Scientist: The target is a cyclic diguanosine monophosphate-binding protein from Kangiella, or possibly one domain of it. The site spans helices, strands and loops, and the binder is a nanobody.

The target sequence is: MNSERRQFTRVPISAKALIEHNGKQHTAKVVDISLNGAHLRTEVSLKKDSNIQLQIIFDELSPPIHMLAKVVYHKDQDYGVECQEIDLDSMLHLRSMLTLYNNDPETIHQESQALWERNTQGSD

The starting nanobody is: QVQLQESGGGLVQAGGSLRLSCAASGSTFSTYPMGWYRQAPGKEREFVATISTIGLTLYADSVKGRFTISRDNAKNTVYLQMNSLKPEDTAVYYCAVISKRFLGRGGAVDYWGQGTQVTVSS

Structure prediction before any mutation:
Amino acid sequence: MNSERRQFTRVPISAKALIEHNGKQHTAKVVDISLNGAHLRTEVSLKKDSNIQLQIIFDELSPPIHMLAKVVYHKDQDYGVECQEIDLDSMLHLRSMLTLYNNDPETIHQESQALWERNTQGSD
Amino acid sequence: QVQLQESGGGLVQAGGSLRLSCAASGSTFSTYPMGWYRQAPGKEREFVATISTIGLTLYADSVKGRFTISRDNAKNTVYLQMNSLKPEDTAVYYCAVISKRFLGRGGAVDYWGQGTQVTVSS
């Protein structure tokens, strides 16, 4: 731990995503994901440093996870995106999915608690 | 203005239980995440528990397994069931309306309740 950004566990999870960019909606595939970002594969061209509205869909009966994300790198059809904003419902839903697929669910719990406290009471 | 009214605090022996309630006025309860915070004498207010609009929860490590947050949207009420209470749980407990804003943009408590005293004697 340090004064810089906390690292977040990446979990390989196959899921669908919808990207809203410049008023248009596009499809993507999630390759892996953490509480702070995702690796997406998509045919749409996204510029580095642009913001996208992201919906991550694990199944049709659950609400999608909503995230405002920034494109931080790309290679071919593969994009790394970093979470800029996520609401509490989406964060906790994402935590539940990461916990399901991770060997160390206590680490995921600690990451979500740290993120929450940083952004509500303990972030100042 | 949203008003939050906590109730259910009091004096209890260690190992005992209390249930706190927080009734919200102002008709927007079901669209907000809700939370409980606490402040012991001489300490900063600290996070206890939060519940999302769809019932997902997060707890501070110090209370996980002992406390349960729940909500009843029809009654505009959030609850905190506190079991296995310890003297270190002694604090004023505050109900909170959590901001709808995304966390990464500095989301915080939009409204605080007045607080209810919980005292756990050894």

How do they meet?

Colleague: The structures and shifts in binding all come from a computational assessment of predicted interfaces, not from measurement. Numbering is sequential along each chain, not by an antibody scheme. The binder's CDR2 lies along target Leu88 to Arg95, its CDR3 covers Glu85 and Ile86, and both loops join framework Phe47 around target Trp116.

Scientist: The first step is Arg105Lys in CDR3, where the arginine forms a salt bridge with target Glu85. What happens?

Colleague: Predicted affinity is about the same, so the parent sequence, the best design so far, stays. Lysine only brushes target Asn119, and binder Leu103 loses its backbone hydrogen bond to Ile86. The salt bridge seems dispensable.

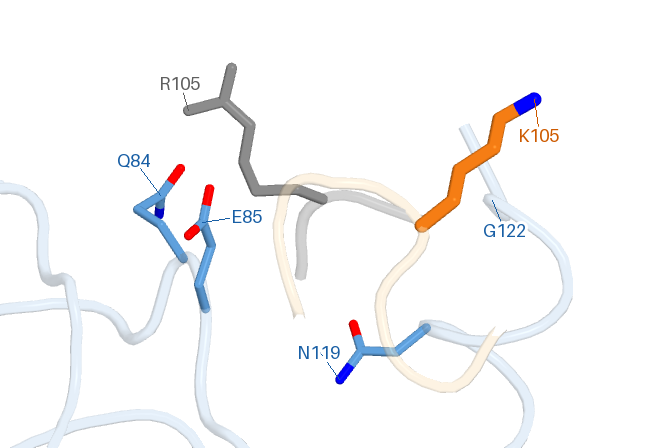
Arg105Lys near target Glu85 and Asn119, with the old side chain gray, the new one orange and target residues blue. Only one of the repeated predictions is pictured each time, with dashes for its possible hydrogen bonds; the text follows the consensus of the predictions, so the two can differ.

Scientist: What about Thr50Tyr and Thr57Tyr in CDR2? Thr50 rests against target Leu88 and Trp116, and Thr57's backbone hydrogen-bonds to Arg95.

Colleague: The pair has lower predicted affinity. Neither ring can be placed reliably, so crowding is only a guess.

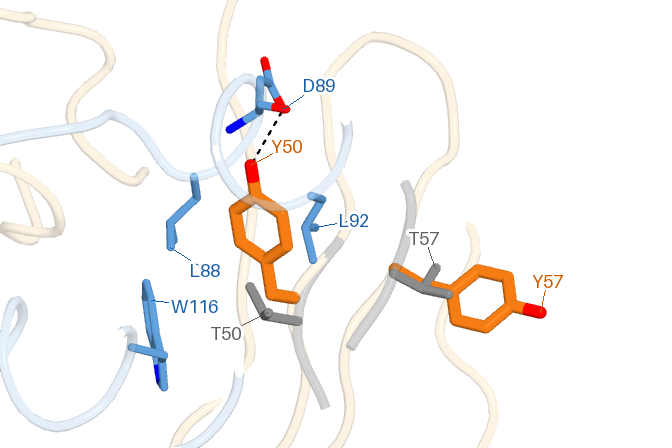
Thr50Tyr and Thr57Tyr with target Leu88, Asp89, Leu92 and Trp116.

Scientist: And Tyr59Phe in CDR2 with Gly107Pro in CDR3? The tyrosine grazes target His109 and Gln113, while the glycine has no lasting contact.

Colleague: Predicted affinity is lower, and the binding geometry is uncertain. Proline may restrict the loop, but neither change is isolated.

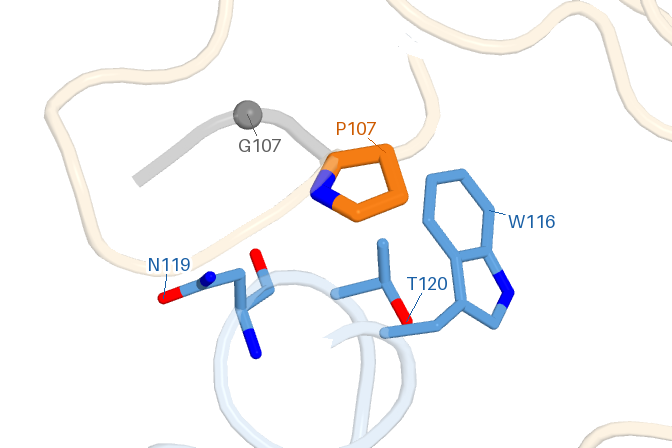
Gly107Pro, overlaid on the parent's pose, near target Trp116, Asn119 and Thr120.

Scientist: Next come Ile54Tyr in CDR2 and Lys100Pro, Leu103Ile and Gly106Ile in CDR3. Leu103 nestles against target Ile86, Met91 and Trp116. Ile54, Lys100 and Gly106 skim target Asp89, Asp87 and Asn119, respectively.

Colleague: Together they lower predicted affinity. No dependable arrangement emerges, so the contacts cannot say why.

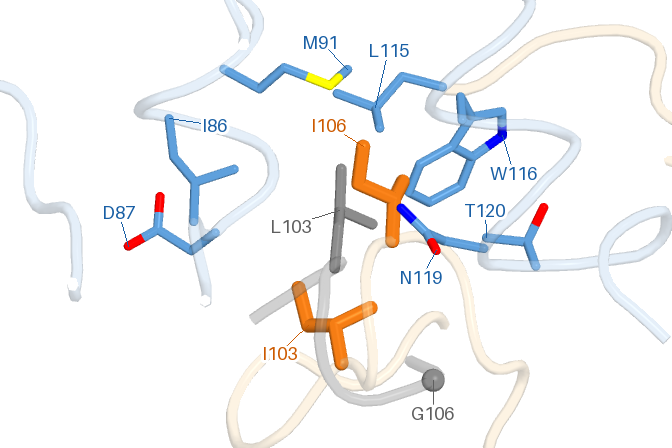
Leu103Ile and Gly106Ile, overlaid on the parent's pose, with target Ile86, Met91, Trp116 and Asn119.

Scientist: Gly104 in CDR3 lightly touches target Gln84, Glu85, Ile86 and Asn119. What does Gly104Ser do?

Colleague: It leaves predicted affinity essentially unchanged, and the starting design remains the parent sequence. Serine just reaches Glu85, probably adding little buried surface.

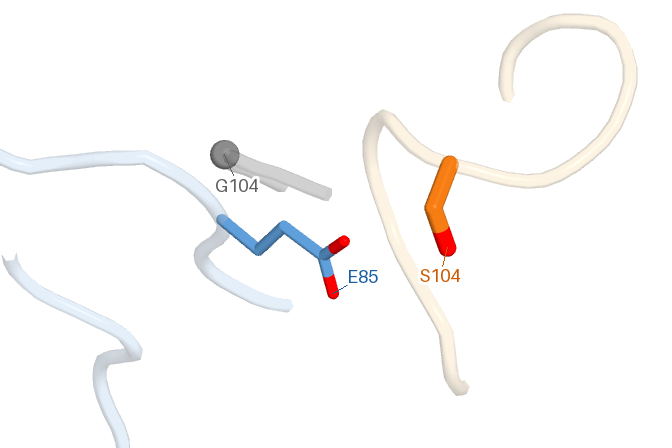
Gly104Ser beside target Glu85, with the old binder overlaid on the new pose.

Scientist: Suppose Ile54Gly, Thr57Asp, Leu103Ile and Gly104Leu come together. The old residues meet target Asp89, Arg95 and the patch around Ile86.

Colleague: Predicted affinity is higher, and this becomes the parent sequence. Gly54's backbone hydrogen-bonds to Asp89, and Asp57 keeps the backbone bond to Arg95. Leu104 settles against target Cys83, Gln84 and Ile86, while Ile103 only grazes Ile86. Leucine's added packing and a negative charge near Arg95 may both help, but the credit cannot be divided.

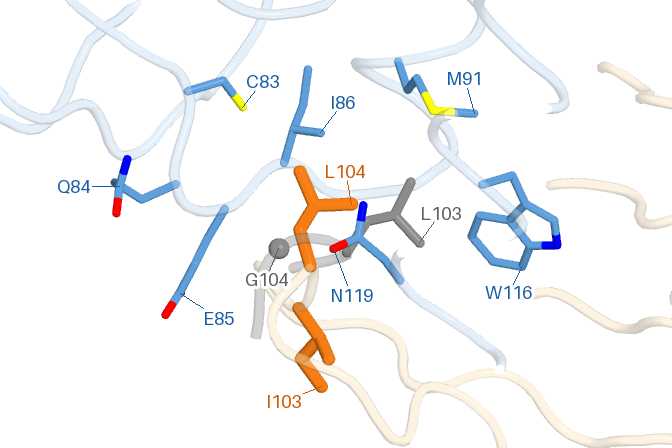
Leu103Ile and Gly104Leu with target Cys83, Gln84, Ile86 and Trp116.

Scientist: How about Pro33Met, Tyr59Phe, Ile98Leu and Leu104Phe? Pro33 in CDR1 lies on target Leu88, and Ile98 in CDR3 on Trp116. Tyr59 brushes His109 and Gln113, and Leu104 has the packing you just described.

Colleague: That gives far lower predicted affinity, with no trustworthy structure. These nonpolar contacts may be sensitive to shape, though any of the changes could be responsible.

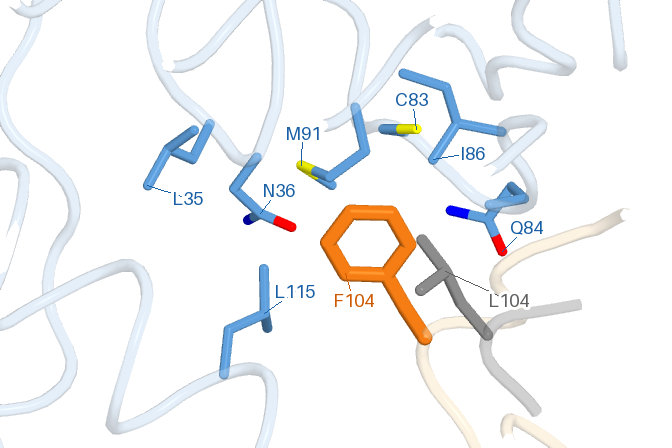
Leu104Phe among target Cys83, Gln84, Ile86 and Leu115.

Scientist: Ala108 in CDR3 sits against target Thr120. What comes of Ala108His?

Colleague: Higher predicted affinity, so the change is carried forward. Histidine lies against target Asn119 and hydrogen-bonds to its backbone. Its longer, polar side chain likely supplies an interaction that alanine's methyl cannot.

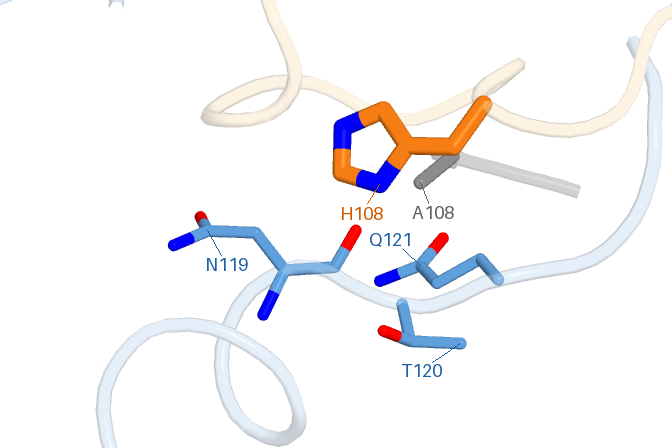
Ala108His with target Asn119, Thr120 and Gln121.

Scientist: This step combines Tyr59Leu, Phe102Lys, Gly106Tyr and Val109Glu. Tyr59 skims target Gln113, Phe102 in CDR3 covers Glu85, Ile86 and Asp87, and the others lack stable contacts.

Colleague: Predicted affinity is much lower. Leu59 gains a backbone bond to target His109, but Lys102 keeps only Glu85, and Tyr106 and Glu109 make little or no contact. Binder Phe47 also loses Glu117, and Thr50 loses Trp116. Removing the ring at 102 is one plausible cause.

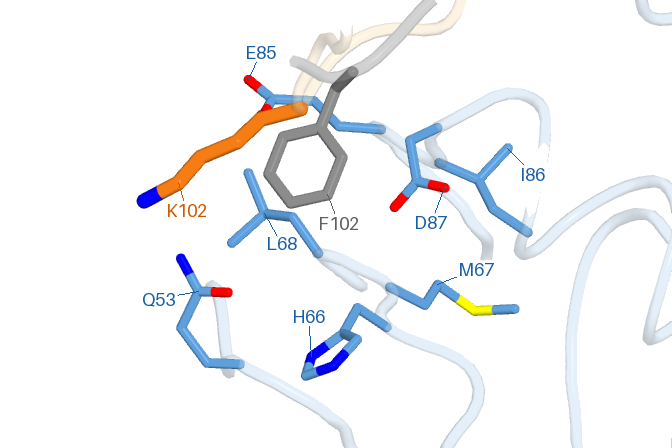
Phe102Lys near target Leu68, Glu85, Ile86 and Asp87.

Scientist: What of Asp57Gln with Leu104Pro? Asp57's backbone bonds to target Arg95, and Leu104 now contacts Cys83 through Ile86, Leu115 and Asn119.

Colleague: Here predicted affinity is far lower, and the binder's placement is unclear. Proline could sacrifice packing and distort the loop, while glutamine removes the charge near Arg95.

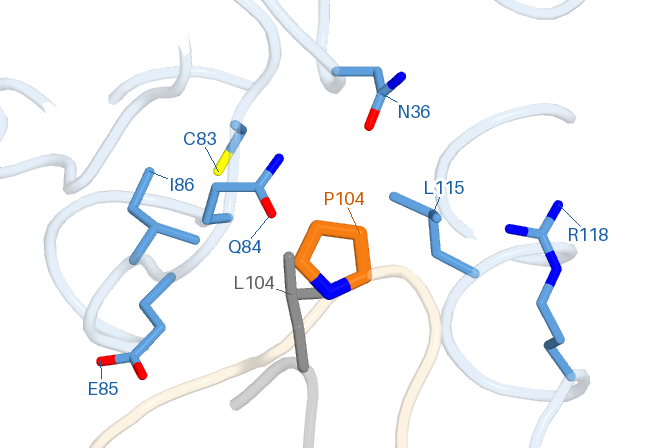
Leu104Pro with target Cys83, Gln84, Ile86 and Leu115.

Scientist: Leu58 in CDR2 touches target Leu92, Gln113 and Trp116. How does Leu58Asn fare?

Colleague: This change alone makes predicted affinity much lower. Asparagine keeps Leu92 and hydrogen-bonds to Arg95, but leaves Trp116. Despite some gains elsewhere, binder Phe47, Thr50 and Asp57 also lose contacts. A polar amide apparently cannot replace leucine on this greasy patch.

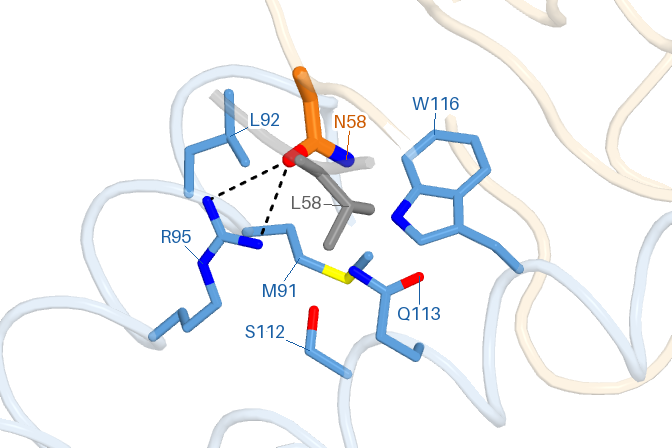
Leu58Asn among target Leu92, Arg95, Gln113 and Trp116.

Scientist: Consider Ile103Leu, Leu104Val, Arg105Tyr and His108Val. Ile103 now meets target Ile86, Asp87, Met91 and Trp116, and Leu104 the patch around Cys83. Arg105 grazes Glu85 and Asn119, and His108 bonds to Asn119.

Colleague: Predicted affinity ends up far lower. New backbone hydrogen bonds appear, including Tyr105's to target Asn119, but Val104 loses Ile86 and Leu115, and Val108 hardly reaches Asn119. The shorter side chains may cost more than those bonds return.

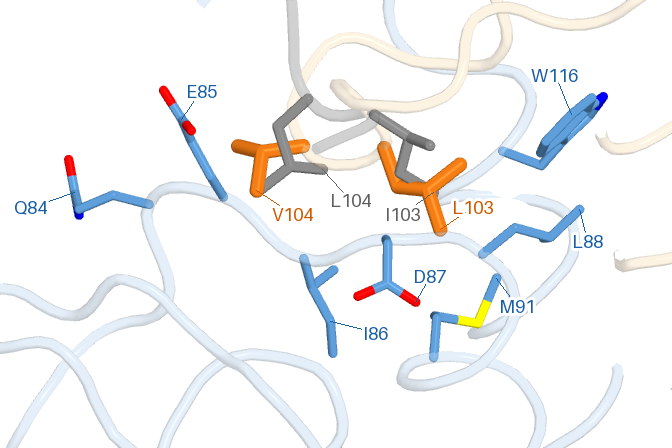
Leu104Val and Ile103Leu with target Gln84, Ile86, Leu88 and Trp116.

Scientist: And Leu56Val, where the CDR2 leucine leans on target Leu92?

Colleague: Much lower predicted affinity, so the parent sequence stands. Valine may be too short to reach Leu92, but there is no reliable geometry to confirm that.

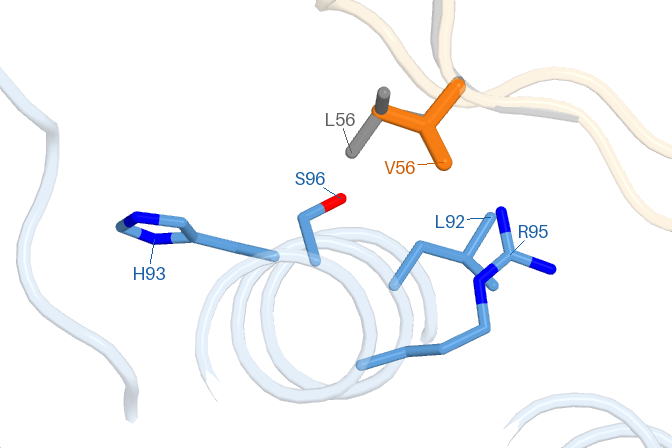
Leu56Val, overlaid on the parent's pose, near target Leu92, His93 and Arg95.

Scientist: What happens with Tyr59Ile and Ile103Tyr? Tyr59 brushes target Gln113, while Ile103 pairs with Ile86's backbone and touches Asp87, Met91 and Trp116.

Colleague: Predicted affinity is higher, and both changes enter the parent sequence. Ile59's backbone bonds to Gln113, and Tyr103 lies against Glu85 and hydrogen-bonds to it. Binder Phe102 now fills Ile103's former role, Leu104 pairs with target Gln84's backbone, and Arg105 bonds to Asn36. The gain may reflect this rearranged CDR3, though neither change appears alone.

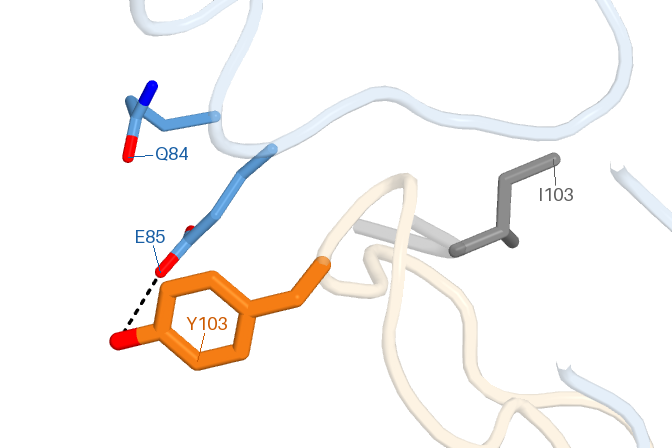
Ile103Tyr beside target Gln84 and Glu85, with the old binder overlaid on the new pose.

Scientist: Take Pro33Ser, Leu58Asp, Phe102Arg and His108Gly. Pro33 touches target Leu88, and the others all touch Trp116. Phe102 also covers Ile86 through Leu88 and Met91, and His108 covers Asn119 and Thr120.

Colleague: The combination has far lower predicted affinity. The binder shifts, and although Asp58 forms a salt bridge with target Arg95, Arg102, Gly108 and Thr50 all lose Trp116. The new charge pair probably cannot repay the lost packing.

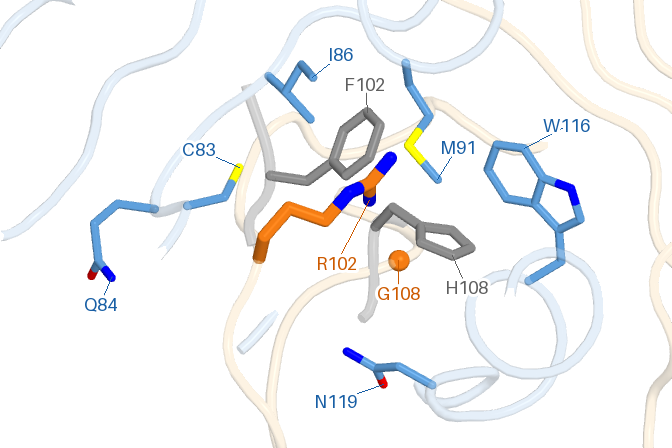
Phe102Arg and His108Gly near target Ile86, Met91, Trp116 and Asn119, with the old binder overlaid on the new pose.

Scientist: Which design is best overall?

Colleague: The one carrying Ile54Gly, Thr57Asp, Tyr59Ile, Leu103Tyr, Gly104Leu and Ala108His. Its predicted affinity is far higher than the starting design's, and its interface is modelled with confidence.

Its sequence is: QVQLQESGGGLVQAGGSLRLSCAASGSTFSTYPMGWYRQAPGKEREFVATISTGGLDLIADSVKGRFTISRDNAKNTVYLQMNSLKPEDTAVYYCAVISKRFYLRGGHVDYWGQGTQVTVSS

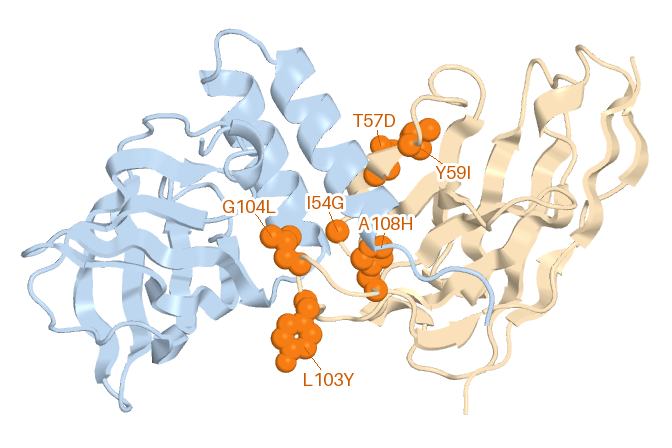
The whole final complex, with the target pale blue, the binder pale orange and side chains that differ from the start as orange spheres.

Scientist: So what does this target want from a binder?

Colleague: The predictions favor nonpolar cover over target Leu88, Met91, Leu92 and Trp116, supplied by binder Pro33, Phe47, Thr50, Leu56, Leu58, Ile98 and Phe102. Single changes give the clearest support to leucine at 56 and 58, and to histidine at 108 beside target Asn119. An aromatic ring at 102 and leucine at 104 also look favored, though that rests on combined changes.

Around this core, the predictions favor hydrogen bonds: binder Ser52, Thr53 and Gly54 to target Asp89, Asp57's backbone to Arg95, Tyr103 to Glu85, and the CDR3 backbone to Gln84 and Ile86. They argue against shortening the contacting leucines or putting polar or charged groups on the nonpolar patch, even for a new hydrogen bond or salt bridge. More tentatively, they disfavor prolines in CDR3 and paired tyrosines at 50 and 57.